Interviewer: The target is the endolytic peptidoglycan transglycosylase RlpA from Nitrobacteraceae.

Target sequence: MRAAITRLSLVAAMLACEAAEAKPARKPLTSGYGVVSYYSHGNRVASGRRFDPHGMTAAHRWLPFGSRVRITRGRHSIVVIINDRGPFVRGRLFDLSLGAARAIGITTSGVANIHYEVLR

Starting minibinder: DEDEEEIDRLKTAMGKIQEEIEEELPEGNEEIDKIFEEFDKESKKAKNAKELRKIFRKEIRKLAAQ

Predicted starting complex, target first:
């Protein structure tokens, strides 16, 4: 059932995205669980700003730049600002700045499951 | 800046395509995963929208061949 539509649906979606050059409407991501990692190097983020490893920022595949996201892990809770795109790795939801990773306590593990909430 | 807006659009499109595939193929696919990871690495090296567009088109064609 789902396998039968995968190749044709994928091709149609790719062509429609390329041809339209418009972003399709999506329901807002509100809250949930996901896996995060972090990154500590880079000169620029996708928004064109200089990367600040000490900031409280994150990358996401499509949340609007400027979005505020609360990330909770155990007793740690932080708010990050989306200013970058990615990660394009299956099973990864956000990549945190080093400052955010330190604040949520994941710099040793490198990855973690977290609860997120997109704030208004 | 038009260049920055196009870069955002291309990366956003790739991310939305990836989510659609993950919904339709929840068990994943090793070759598809490699294509997206290649995009993840190469898009960070792109200096402008022209370079990113070449990378984007290359990876889209690889995905279509799956």
């Amino acid at each position: 059932m789902r396998a039968a539509i995968t190749r044709l649906s994928l091709v149609a979606a790719m062509l429609a995205c390329e041809a339209a050059e418009a972003k399709p409407a999506r329901k807002p991501l509100t809250s949930g669980y996901g896996v995060v990692s972090y990154y500590s190097h880079g000169n620029r983020v996708a928004s064109g700003r200089r990367f600040d490893p000490h900031g409280m920022t994150a990358a996401h595949r499509w949340l609007p730049f400027g979005s505020r996201v609360r990330i909770t892990r155990g007793r740690h809770s932080i708010v990050v600002i989306i200013n970058d795109r990615g990660p394009f790795v299956r099973g990864r939801l956000f990549d945190l700045s080093l400052g955010a990773a330190r604040a949520i306590g994941i710099t040793t593990s490198g990855v973690a499951n977290i609860h997120y909430e997109v704030l208004r | 800046d038009e260049d920055e807006e196009e870069i955002d659009r291309l990366k956003t499109a790739m991310g939305k395509i990836q989510e659609e595939i993950e919904e339709e193929l929840p068990e994943g696919n090793e070759e598809i995963d490699k294509i997206f990871e290649e995009f993840d690495k190469e898009s960070k090296k792109a200096k402008n929208a022209k370079e990113l567009r070449k990378i984007f088109r290359k990876e889209i064609r690889k995905l279509a061949a799956q």

Designer: All structures and binding effects here are computed predictions, and none is an experimental measurement.

Interviewer: The first round is D33->E, in the binder's second helix. What happens?

Designer: It is a predicted loss. D33 lies against the target's R90 and forms a salt bridge with it, and the longer glutamate does both too. Elsewhere, a few contacts appear, including a salt bridge from binder K11 to target D84, while binder Q18 stops packing against target R61. That may be the cost, since the local contacts don't explain it.

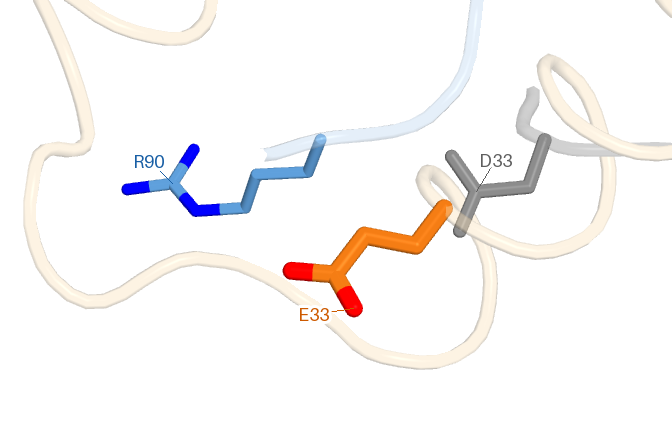
D33->E beside target R90, with the old side chain in gray, the new one in orange and target residues in blue. In every panel, a dashed line is a polar contact in that particular model; the description keeps to bonds found in a majority of the models.

Interviewer: What about E19->V, in the first helix?

Designer: Predicted affinity falls. E19 rests against the target's W62 and hydrogen-bonds to it. Valine is short and has no polar group to offer, so it gives up W62 and only grazes target R26 and R61. Binder Q18 again loses its packing on R61. A new salt bridge from binder E4 to target R44 apparently doesn't compensate.

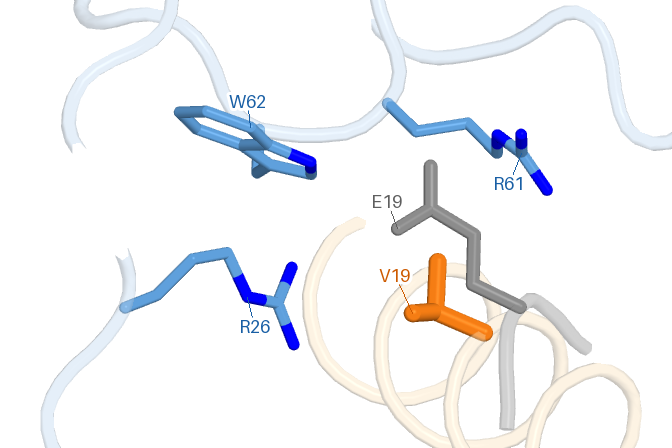
E19->V with target R26, R61 and W62.

Interviewer: And K16->R, in the same helix?

Designer: The calculation favors it, and R16 joins the best design so far. Both lysine and arginine pack against the target's W62, so there is no new partner to credit. Arginine's flat, charged guanidinium group often sits well against an aromatic ring, which could account for the gain.

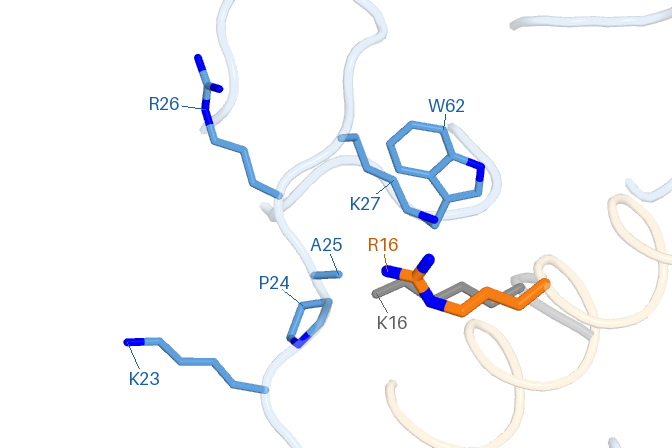
K16->R with target W62 and the stretch from K23 to K27.

Interviewer: How does D40->G do, in the second helix?

Designer: It brings a predicted gain, and G40 is carried forward. D40 packs against the target's F88 and hydrogen-bonds to its backbone. Glycine keeps only a faint touch, and the binder shifts on the target. Lost contacts alone can't explain an improvement, but removing a charged side chain from beside that ring may let the binder settle more comfortably.

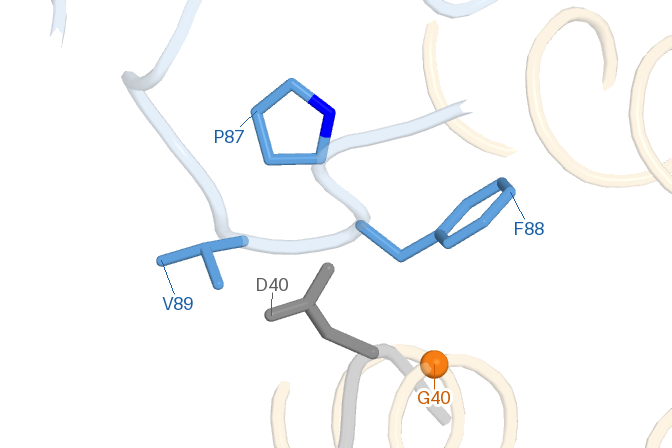
D40->G with target P87, F88 and V89.

Interviewer: One helical turn earlier, what does F36->W do?

Designer: The calculation disfavors it. In the best design so far, F36 packs against target F88, whereas the larger tryptophan hardly reaches it. The binder moves and its Q18 loses a hydrogen bond to target R61, although binder I21 finds target L10 and binder E27 makes a backbone hydrogen bond with target R90. I infer that the ring's shape matters here.

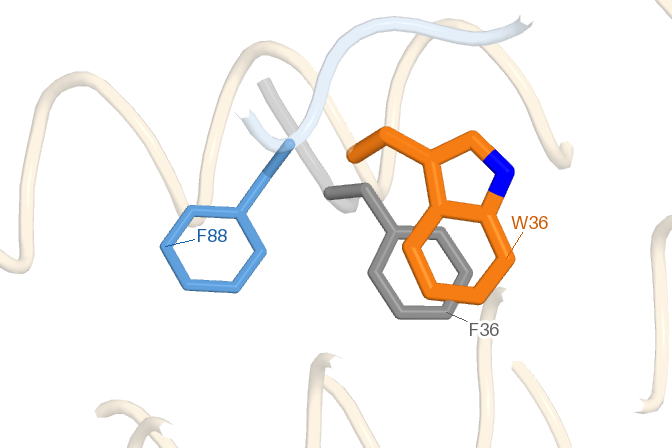
F36->W beside target F88.

Interviewer: The next round pairs E20->W with E37->V. What comes of that?

Designer: Predicted affinity is about level, so neither is kept. In the binder's first helix, E20 gives up a salt bridge to target R26, and tryptophan finds no lasting partner. In the second, E37 packs against target V89, while valine just brushes V89 and F88. Those original contacts look dispensable, though opposing effects could be hidden in the pair.

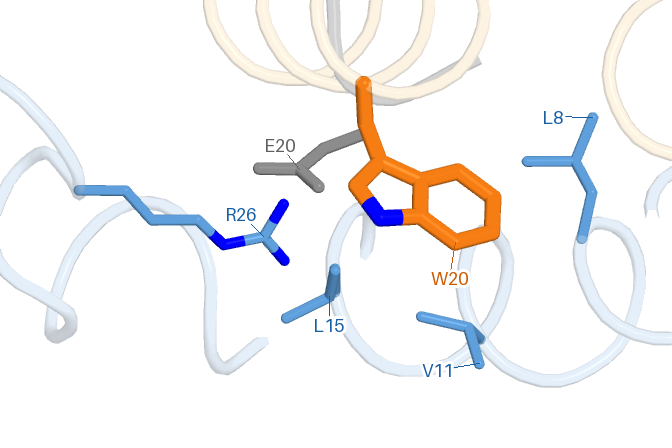
E20->W with target L8, V11, L15 and R26.

Interviewer: What about L25->N, in the loop after the first helix?

Designer: The calculation is essentially indifferent. Neither leucine nor asparagine holds a steady contact with the target, which may be why trading a greasy side chain for a polar one matters little, even though the binder's placement changes. L25 stays.

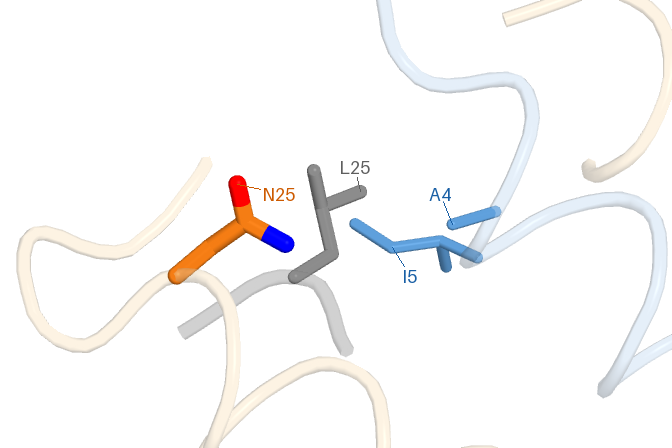
L25->N with target A4 and I5.

Interviewer: And A13->V, back in the binder's first helix?

Designer: There is no clear predicted gain or loss. The binder's alanine has no stable partner at this stage, while valine packs against the target's own A13. The binder also repositions, bringing its F56 against target C17. These added nonpolar contacts bring no evident benefit, and alanine remains.

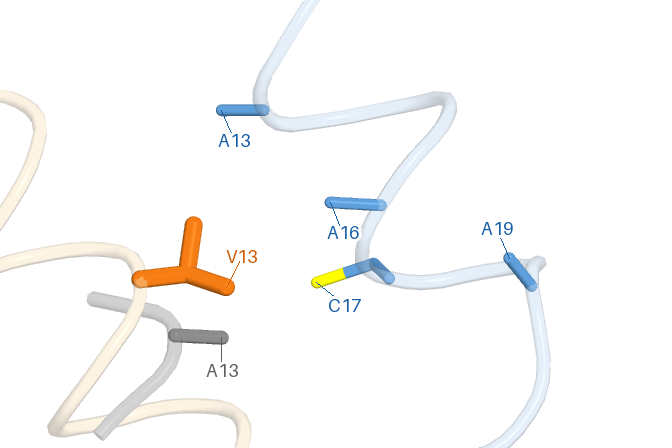
Binder A13->V with target A13, A16, C17 and A19.

Interviewer: Does R9->A change anything?

Designer: Predicted affinity barely moves. R9 is in the binder's first helix but has no persistent contact with the target, and neither does alanine. Its length and charge seem to contribute little to the modelled binding. The substitution isn't kept.

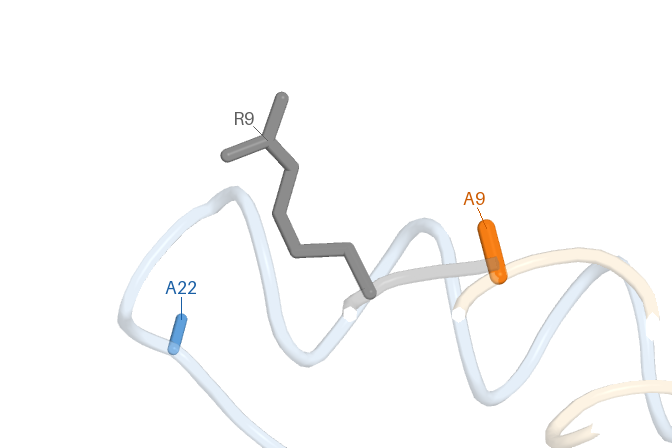
R9->A with target A22.

Interviewer: What does F36->L give?

Designer: A predicted loss. Leucine is hydrophobic but lacks the broad ring, and it makes only glancing contact with target F88. Binder Q18 also loses its packing and hydrogen bond with target R61, along with its hydrogen bond to the F88 backbone. Binder E19 gains a salt bridge to R61, apparently not enough. With both larger and smaller replacements disfavored, phenylalanine seems to fit F88 in a way that also keeps Q18 in place.

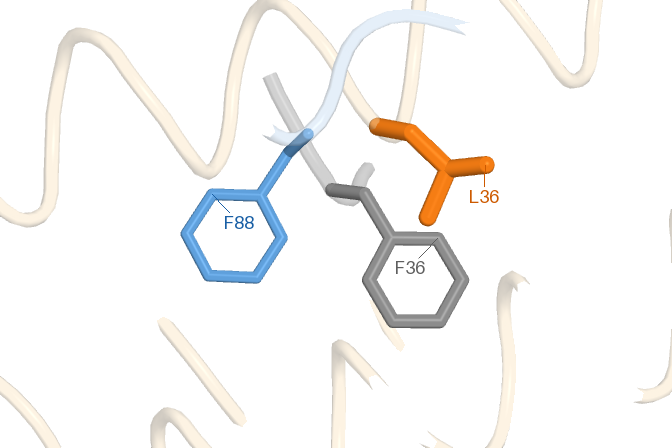
F36->L beside target F88.

Interviewer: How about Q66->D, at the binder's C-terminus?

Designer: It is disfavored by the calculation. Glutamine and aspartate both merely skim the target's I5, so the contacts don't explain why. The binder keeps Q66.

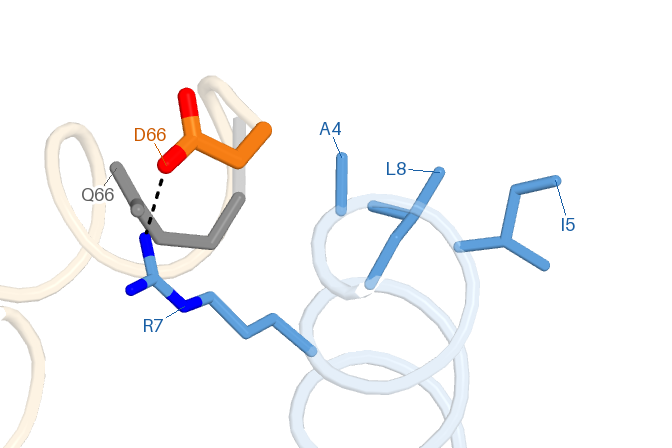
Q66->D with target A4, I5, R7 and L8.

Interviewer: And F36->L together with Q66->I?

Designer: Predicted affinity falls sharply. L36 again scarcely meets target F88, and I66 loses even the light touch on target I5. The binder shifts, and its Q18 trades hydrogen bonds to target R61 and the F88 backbone for one to the V89 backbone. Binder R9 picks up target A19 and A20. The loss is larger than with F36->L alone, suggesting that I66 adds to it in this setting, though its contacts don't show how.

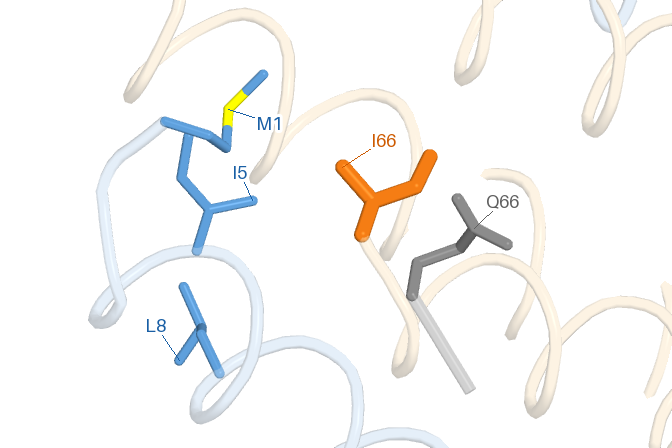
Q66->I with target M1, I5 and L8.

Interviewer: What happens with E37->L by itself?

Designer: The prediction is much the same as for the best design so far, so E37 stays. Leucine packs against target V89 just as glutamate does. Together with the earlier pair containing valine, this suggests that the position needs no charge and gains little from being more hydrophobic.

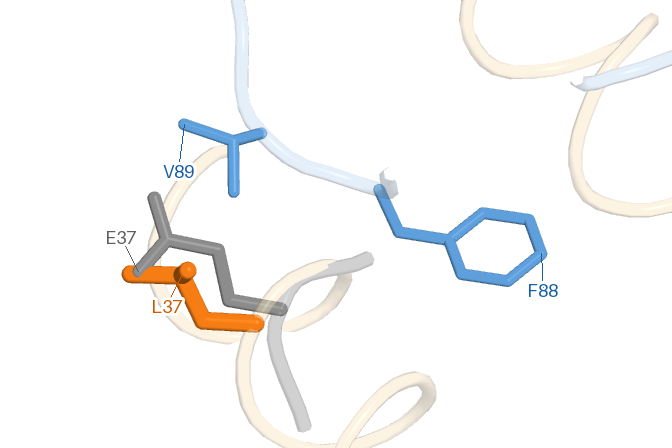
E37->L with target F88 and V89.

Interviewer: And F39->L, further along the second helix?

Designer: That is a large predicted loss. F39 packs against target F88, while leucine has no steady hold on the target. The binder moves, its F36 comes off F88, and its E19 stops packing against target W62. New contacts from binder E24 to target I5 and binder F56 to target C17 don't rescue it. The two phenylalanines probably work together to hold the target's ring.

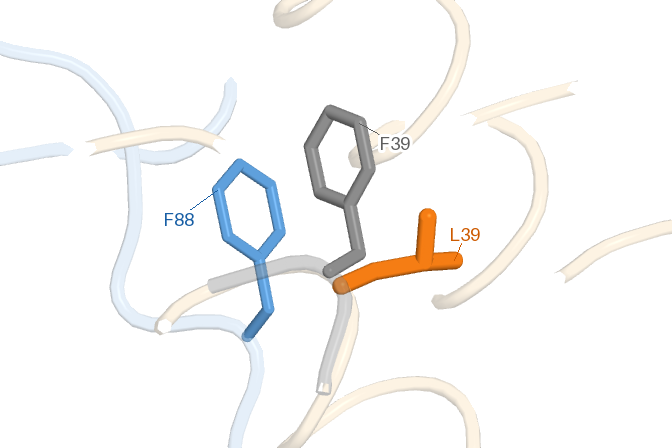
F39->L beside target F88.

Interviewer: What about E4->L with E19->D, both in the first helix?

Designer: Predicted affinity rises, and both enter the best design so far. L4 packs against target G48 as E4 does, but without a charge. D19 no longer packs against target W62, yet keeps the hydrogen bond to it and adds a salt bridge to target R61. Unlike valine, a shorter acid can serve both polar partners. That is a plausible source of the gain, but neither substitution appears alone, so the credit can't be assigned.

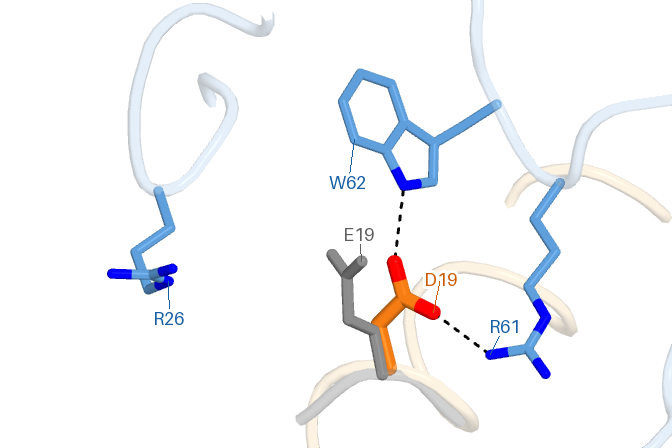
E19->D with target R26, R61 and W62.

Interviewer: How does K11->P fare with F39->L?

Designer: The calculation strongly disfavors the pair. P11 still packs against target R85, as lysine does, but proline tends to disrupt a helix. L39 leaves target F88 for target M14, and binder F36 loses F88 too. As the binder shifts, its L4 slides from target G48 to S47 and its E20 leaves target M14, while its A13 and I17 meet target C17 and A13, respectively. F39->L already gives a large predicted loss alone, so proline's share is unclear.

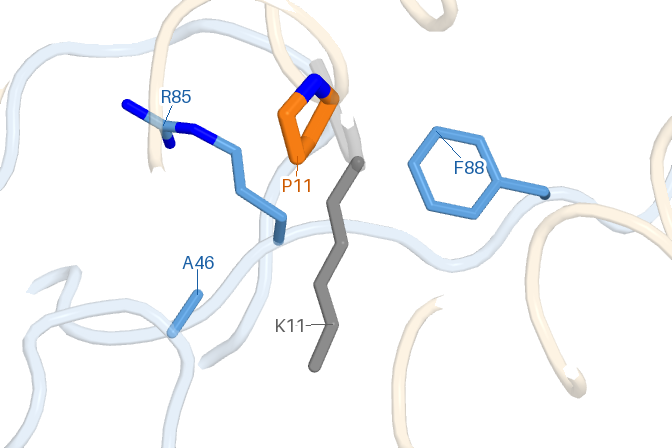
K11->P with target A46, R85 and F88.

Interviewer: And D8->I with A13->K, in the first helix?

Designer: Predicted affinity holds roughly steady, and neither is adopted. I8 keeps the packing against target F65 but cannot form aspartate's salt bridge with target R85. Binder A13 by now rests against target E18; lysine preserves that and adds a hydrogen bond to its backbone. Binder L4 also reaches target S47. The gains and losses may cancel, or each may be small.

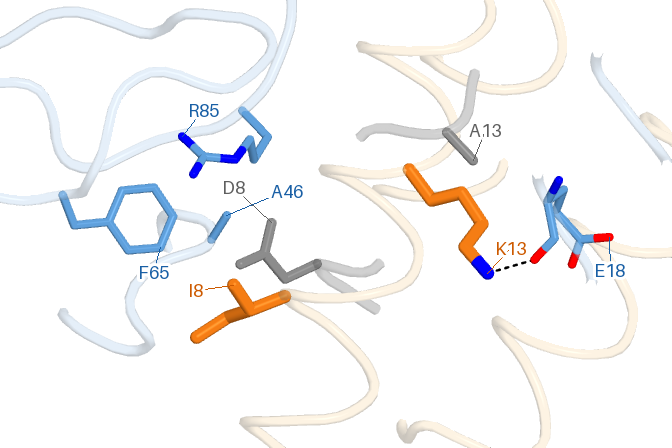
D8->I and A13->K with target E18, A46, F65 and R85.

Interviewer: Which design comes out best overall?

Designer: The one carrying E4->L, K16->R, E19->D and D40->G. It shows a large predicted gain over the start, and its modelled interface is a confident one.

Its sequence is: DEDLEEIDRLKTAMGRIQDEIEEELPEGNEEIDKIFEEFGKESKKAKNAKELRKIFRKEIRKLAAQ

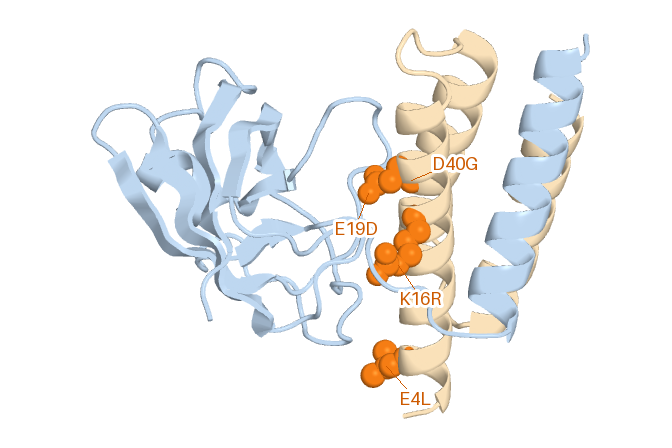
The whole final complex, with the target in pale blue, the binder in pale orange and side chains that differ from the start as orange spheres.

Interviewer: So what does this target want from a binder?

Designer: The predictions favor a close nonpolar fit around target F88, supplied by binder F36, F39 and M14. Phenylalanine is preferred at 36 and 39, and glycine over aspartate at 40. Binder Q18 ties this patch to target R61 through hydrogen bonds, and several disfavored designs disturb it.

Around target W62, they favor arginine at binder position 16 and a hydrogen-bonding acid at 19, with aspartate in the best design alongside leucine at 4. The target's arginines meet binder acids: R61 pairs with D19 and E22, R90 with D33, R26 with E23, and R85 with D8. Binder T12 also links R85 and W62, though T12, M14, Q18, E22 and E23 are never varied.

Binder positions 9, 13, 25 and 37 look tolerant of the substitutions tried. The predictions argue against lengthening D33, placing valine at 19, making Q66 acidic, putting tryptophan or leucine at 36 and, most strongly, replacing F39 with leucine.